# Designing a minibinder for a TonB C-terminal domain-containing protein

The target is a TonB C-terminal domain-containing protein from Bacteroidales.

Target sequence: MKRTLVTLLLLIATVALYAADKPSFPGGDQALNKYLAENLHYPKQAQDNGIEGNVPIQFIVKADGTISSIKVTRMIDPDLEAEAIRLVREMPKWIPADNNGAPVDATANVVISFRLPE

Starting minibinder: PPRFSEEQLRDLDRLFRQFGRENRGKGLLFKEYMAQLNEYLAEKDPEVAAIAAHYSPDELHQIIVDYGQQ

Co-folded model of the target and the binder:
Amino acid sequence: MKRTLVTLLLLIATVALYAADKPSFPGGDQALNKYLAENLHYPKQAQDNGIEGNVPIQFIVKADGTISSIKVTRMIDPDLEAEAIRLVREMPKWIPADNNGAPVDATANVVISFRLPE
Amino acid sequence: PPRFSEEQLRDLDRLFRQFGRENRGKGLLFKEYMAQLNEYLAEKDPEVAAIAAHYSPDELHQIIVDYGQQ
């Protein structure tokens, strides 16, 4: 029993250390939010029909900072999803995850919100 | 794998958008959504569906998105 508890604590500590080394947008979350606000083109058909929603995007940030394997993980509306993919495709290079000083490929997740003004 | 003609890409994009409107807001996981789309294609346009069946869900979705962003 005590060895199992010690093993779980070590596993938790290892996961916590690794989780701190995730990829990030250059300039952090503030810069990411600014990029999205400045570059989002609300799709006309979605705007005309009052369509709003959150589009969850998953992609790989490679060790060199390039983006690959862009996937929408839940399907809400095809026009919103296409715009979300374009936004991710056009992002600058990301800061890759770091494993003990070495850049590594890792997954990033971004939720892109589509909201119409009041 | 067989390729879509330009007309078939246009039909595929139209059907994808129609299916999207009929399923708007459901929030299906991508894999389940694409499985249901393939059933919808088989019902509406068997020739397009036959070609689509040669592609993985990710590949088919990418083909549709790339066409729509041209």

Every structure and outcome here is a computational prediction, not a laboratory measurement.

1. The binder's G27 sits in a loop, where its backbone hydrogen-bonds to target R74. If you try G27E, what outcome for binding would you anticipate? Prediction: a decline. The glutamate rests against R74 and forms a salt bridge, and binder R24 picks up a contact with target N49, but the backbone hydrogen bond disappears. The new charge pair may not repay that loss in this setting.

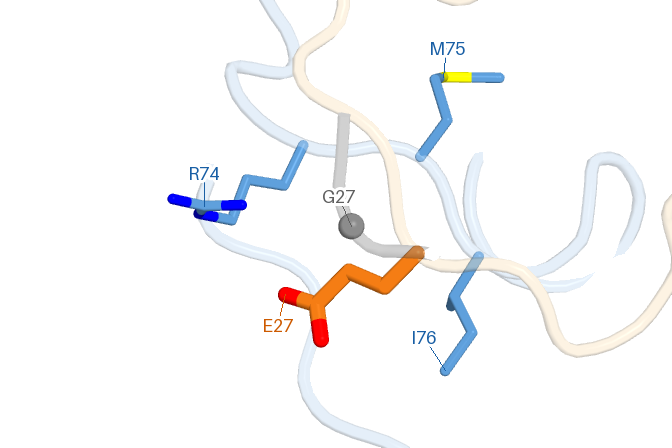
G27E beside target R74, M75 and I76, with the old side chain in gray, the new one in orange and target residues in blue. Only one of the repeated predictions is pictured each time, with dashes for its possible hydrogen bonds; the discussion ignores those that don't recur across predictions.

2. In the binder's first helix, R17 forms a salt bridge with target D79. Would the R17P mutant bind better or worse than the working design, which is still the starting sequence? Prediction: far worse. No reliable bound pose emerges. Proline removes the positive charge and tends to break helices, and either could be responsible.

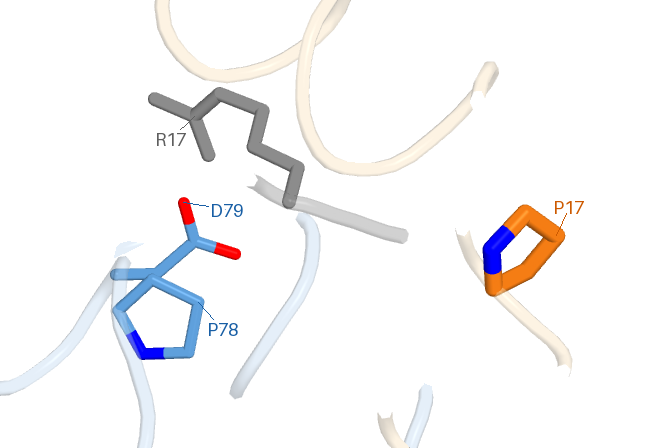
R17P overlaid on the earlier design's pose, with target P78 and D79.

3. Q69, in the binder's fourth helix, hydrogen-bonds to target R89 and to the backbone of target A82. Is Q69E positive, negative or null for affinity? Prediction: negative, most likely. E69 makes a salt bridge with R89, but the bond to A82 goes, as does binder F16's contact with target P78. Glutamine can donate a hydrogen bond to a backbone carbonyl and charged glutamate cannot, which may explain the decline.

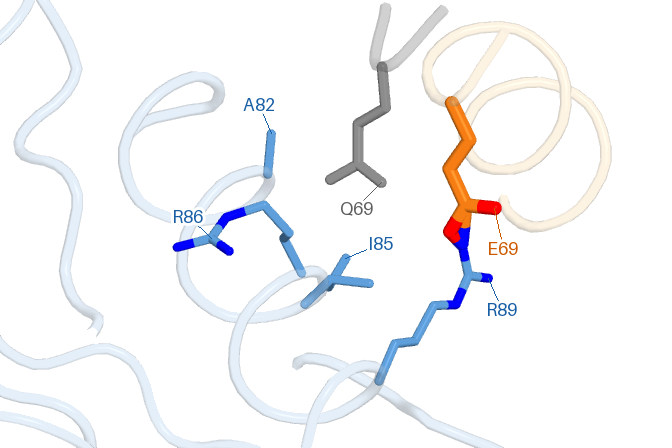
Q69E with target A82, I85, R86 and R89.

4. Binder G20 grazes target P78, while Q62 brushes target I70 and R89. Binder F30 lies against target T73 and M75, sharing a backbone hydrogen bond with T73, and V65 meets target I85. Briefly, what do G20Y, F30L, Q62W and V65N together do to binding? Prediction: they impair it severely. The binder cannot be placed with confidence. Crowding from two new rings or lost hydrophobic packing could be the cause, but no single change can be blamed.

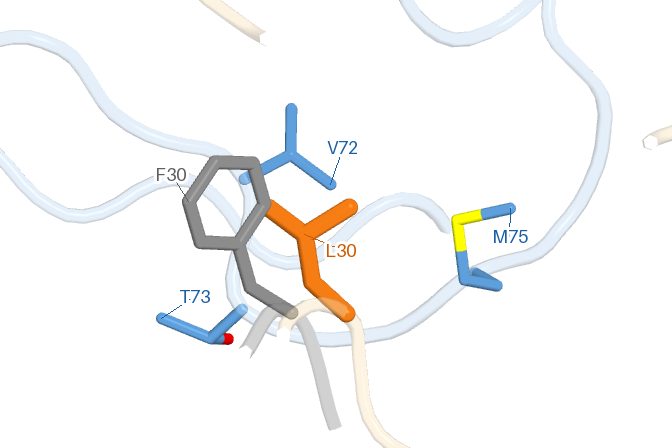
F30L with target V72, T73 and M75.

5. G68, in the binder's fourth helix, has no lasting contact with the target. In which direction does G68A shift affinity? Prediction: downward. Alanine makes no lasting contact either. It usually suits a helix better than glycine does, and the contacts do not explain this result.

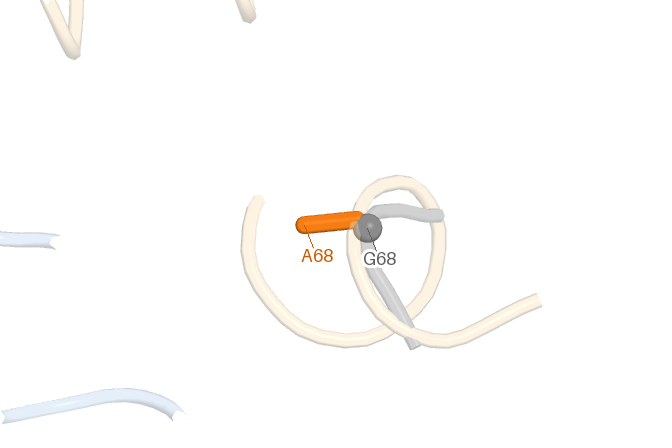
G68A, with no target residue close enough to draw.

6. The binder's loop residue R24 leans on target I51 and forms a salt bridge with target D77. Would you expect R24M to help the binder engage? Prediction: no, it should greatly hinder engagement. There is no dependable pose to inspect. Methionine keeps a long, flexible side chain but drops the charge, suggesting that the pairing with D77 matters.

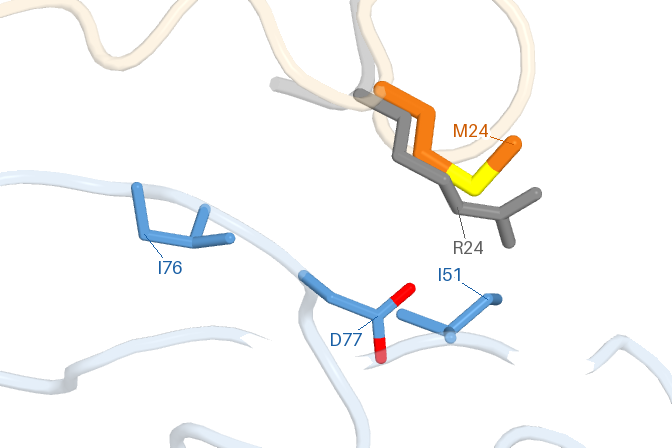
R24M with target I51, I76 and D77.

7. Binder G27 and L28 make backbone hydrogen bonds to target R74 and M75, respectively. Binder Y33, in the second helix, also touches M75, and Q69 bonds to target A82 and R89. What would you anticipate from combining G27Y, L28D, Y33L and Q69E? Prediction: a steep decline in binding. The complex has no convincing arrangement. Q69E is already unfavorable alone, and placing an aspartate beside hydrophobic M75 may add to the cost.

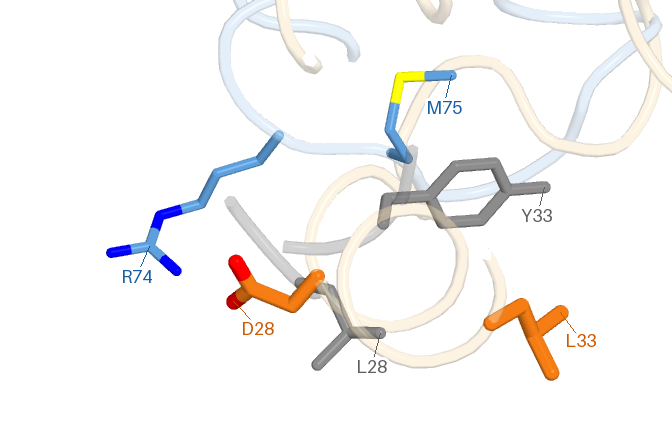
Y33L and L28D overlaid on the earlier design's pose, with target R74 and M75.

8. Binder F16 rests on target P78, G27 bonds to target R74, Y33 touches target M75, and G68 has no steady partner. Would a mutant with F16Y, G27E, Y33M and G68Q bind better or worse than the working design? Prediction: better, and all four changes are carried forward. Y16 hydrogen-bonds to target E81, E27 keeps the backbone bond while lying along target R74 and I76, M33 fits against target V72 and M75, and Q68 skims target A82. Binder F19 and N23 now reach M75, and binder R21 reaches P78. In exchange, binder G25 loses its backbone bond to I76, F30 its contact with M75, and Q69 its hydrogen bond to target R89. Broader packing around M75 may explain the gain. The credit belongs to the set, especially as G27E alone is unfavorable.

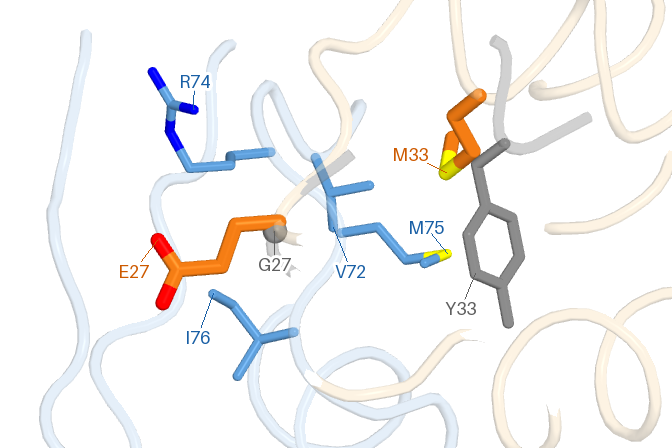
G27E and Y33M with target V72, R74, M75 and I76.

9. In the new working design, Q69 bonds to the backbone of target A82 and lies against target I85, R86 and R89. How would you rate Q69E for affinity now? Prediction: negative, most likely. E69 again pairs with R89 but gives up its other partners. Target E81 also loses its packing with binder Y16 and its hydrogen bond with binder H61. In both backgrounds, the neutral amide seems worth more than the salt bridge.

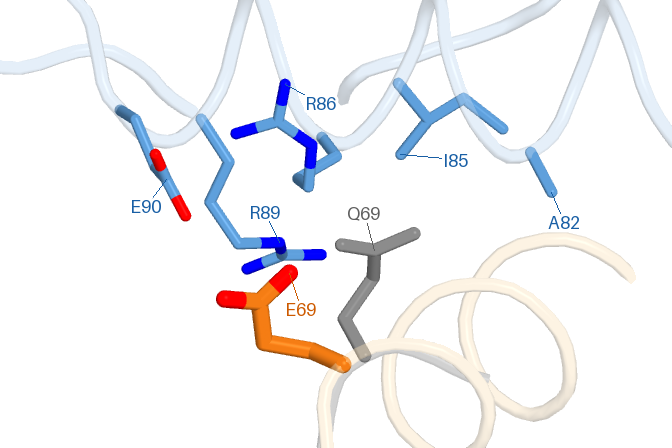
Q69E with target A82, I85, R86, R89 and E90.

10. F30, in the binder's second helix, now sits against target K71 and T73 and keeps its backbone bond to T73. What does F30Y do to binding? Prediction: it impairs it badly. No trustworthy pose results. Tyrosine adds only a hydroxyl, so the site may lack either room or a partner for a polar ring tip.

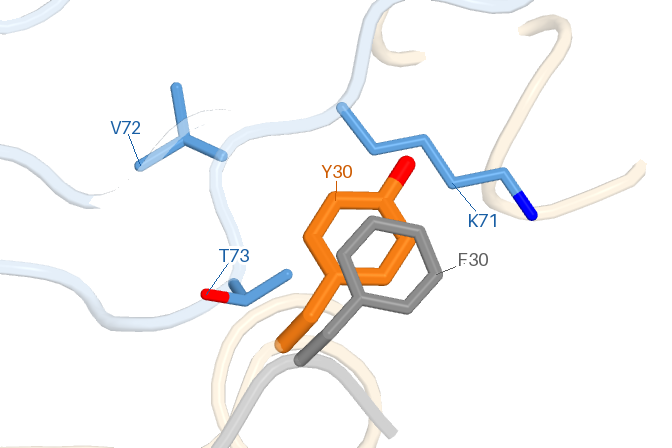
F30Y with target K71, V72 and T73.

11. H61, in the binder's fourth helix, touches target K71 and hydrogen-bonds to target E81. Which way does H61E move affinity? Prediction: sharply downward. The binder's placement becomes uncertain. Although K71 offers a positive charge, the new glutamate probably meets repulsion from E81, and it has no ring to pack with.

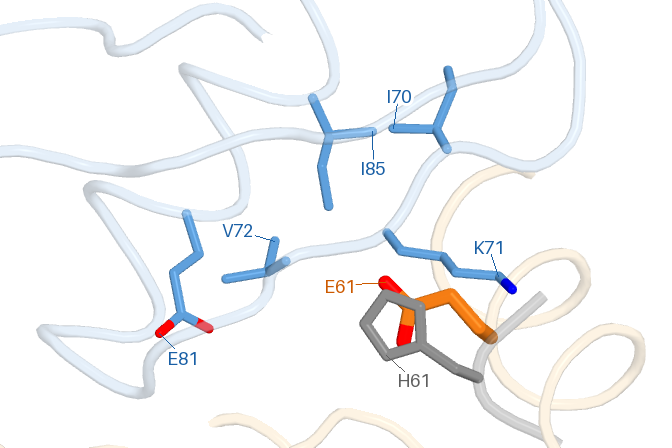
H61E with target I70, K71, V72, E81 and I85.

12. Binder L28 and F30 hold target M75 and T73, respectively, through packing and backbone bonds. Binder Q62 bonds to the backbone of target I70, and D66 pairs with target R89. Would L28Y, F30M, Q62R and D66K together help engagement? Prediction: no, they should strongly hinder it. No clear binding mode remains. Lysine facing R89 would turn attraction into repulsion, though the other changes may contribute as much.

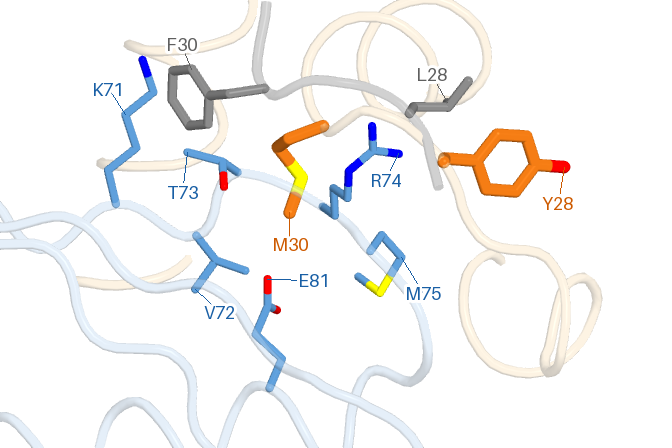
F30M and L28Y with target K71, V72, T73, R74, M75 and E81.

13. Binder N23 touches target M75, E27 lies along target R74 and I76, D58 forms a salt bridge with target K71, and Q69 bonds to target A82. If you try N23D, E27M, D58N and Q69L, what happens to binding? Prediction: a large decline. The modelled pose is too uncertain to read. D58N removes a charge and Q69L a hydrogen-bond donor, both plausible costs that this mutant cannot separate.

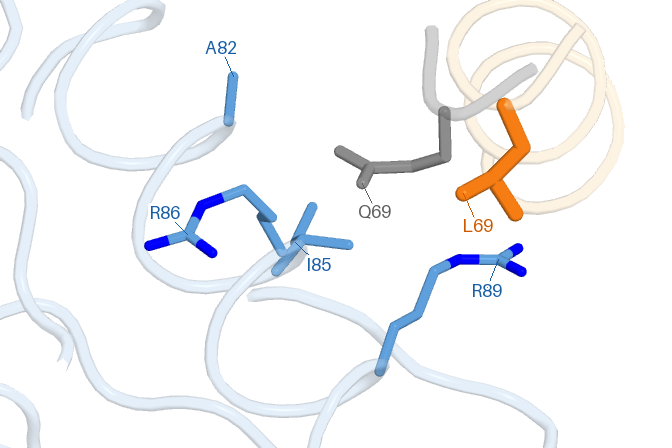
Q69L overlaid on the earlier design's pose, with target A82, I85, R86 and R89.

14. Binder H61 contacts target K71 and hydrogen-bonds to target E81. Would H61Y bind better or worse than the working design? Prediction: better, so Y61 joins the working design. Tyrosine preserves both interactions and adds packing against target V72, E81 and I85. Its larger ring probably fills the site more fully while still donating a hydrogen bond, neither of which glutamate offers.

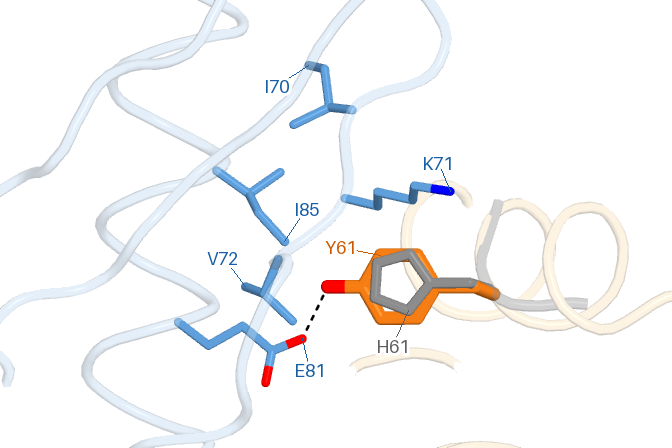
H61Y with target I70, K71, V72, E81 and I85.

15. G20, in the binder's first helix, only grazes target M75 and P78. Is G20A positive, negative or null for affinity? Prediction: negative, most likely. The new methyl meets P78, but binder E27 loses its backbone bond to target R74 and its contact with target I76, and binder L28 loses its backbone bond to M75. Even a small side chain here may wedge the loop away from the target.

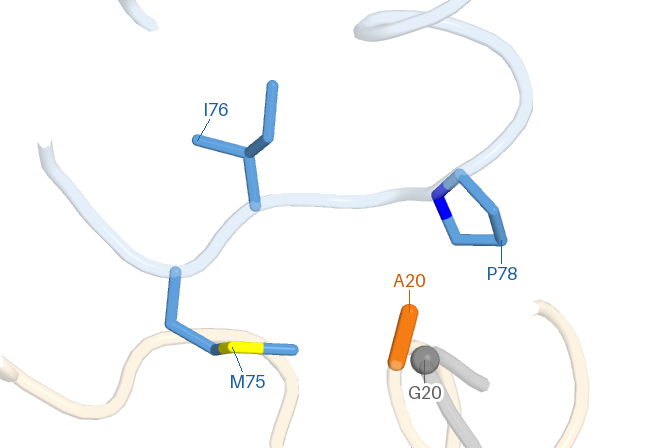
G20A with target M75, I76 and P78.

16. Binder Y16 bonds to target E81, N23 brushes target M75, R24 pairs with target D77, and L28 holds M75 by backbone and side chain. What do Y16E, N23D, R24L and L28I do to binding? Prediction: they impair it greatly. No credible complex emerges. Adding two acids and removing an arginine near an acidic stretch of the target is a likely problem, consistent with R24M.

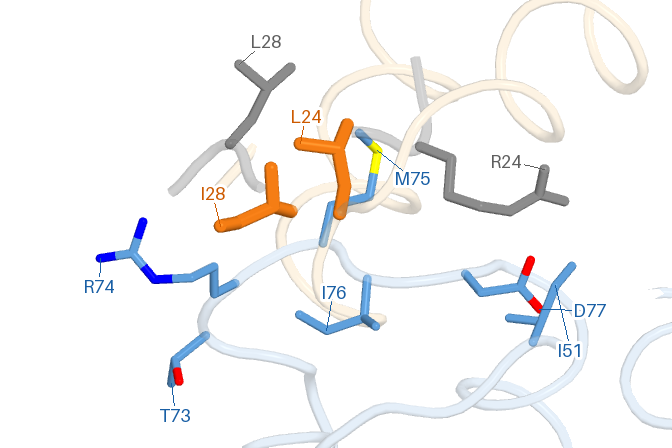
R24L and L28I overlaid on the earlier design's pose, with target I51 and T73 through D77.

17. The binder's loop residue L29 rests against target R74. In which direction does L29E shift affinity? Prediction: upward, and the working design takes on E29. The glutamate only skims target T73 and R74. Binder Y16 and Y61 both stop packing against target E81, and Y61 loses its hydrogen bond to it. The contacts do not explain the gain, though longer-range attraction to R74 is possible.

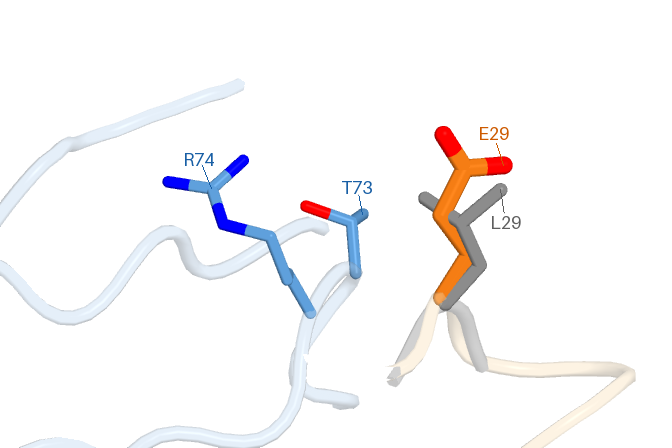
L29E with target T73 and R74.

18. R21, in the binder's first helix, now makes only glancing contact with target P78. Would you expect R21E to help engagement? Prediction: no, it should hinder it severely. E21 still grazes P78, but binder L28 loses its packing with target M75, and binder F30 its backbone bond to target T73. Reversing the charge near target D77 and D79 may push the binder out of position.

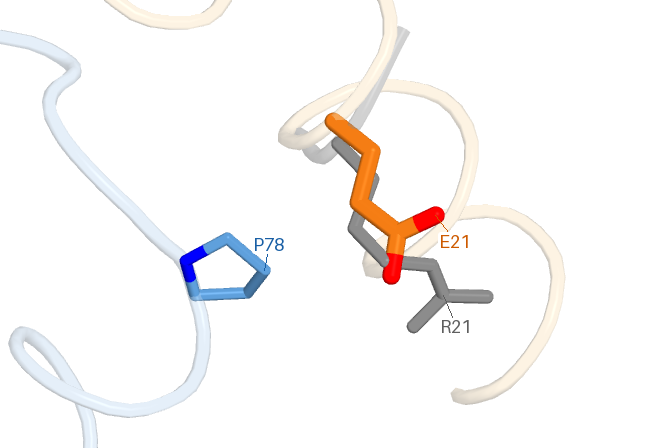
R21E with target P78.

The best design overall is mutant 17, which carries F16Y, G27E, L29E, Y33M, H61Y and G68Q. It is predicted to bind far better than the start, with a confidently modelled interface.

Final sequence: PPRFSEEQLRDLDRLYRQFGRENRGKELEFKEMMAQLNEYLAEKDPEVAAIAAHYSPDELYQIIVDYQQQ

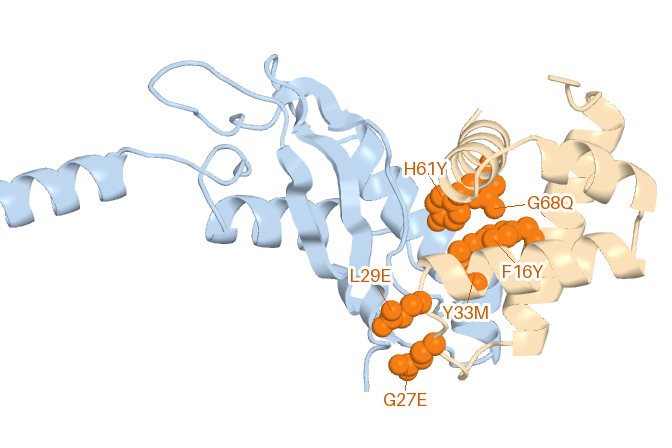
The whole final complex, with the target in pale blue, the binder in pale orange and side chains that differ from the start as orange spheres.

So what does this target want from a binder? The predictions favor a close fit along its backbone from I70 to M75. Binder L28 and F30 pair backbone to backbone with target M75 and T73, while binder Y61 and Q62 bond to the backbone of target V72 and I70. Mostly hydrophobic packing surrounds these bonds: binder F19, N23, L28 and M33 gather around target M75, and binder V65 covers target I85. Among the residues tried in the binder, the predictions prefer phenylalanine at 30, tyrosine at 61, glycine at 20, glutamate at 29 and glutamine at 69. Y16, E27, M33 and Q68 are supported only as a group.

The predictions also favor matched charges, with binder R17 and R24 facing target D79 and D77, and binder D58 facing target K71. They argue against glutamate at binder positions 21, 61 and 69, proline at 17, an uncharged side chain at 24 and a hydroxyl on the ring at 30. They also disfavor gaining a salt bridge at the price of a hydrogen bond involving the backbone.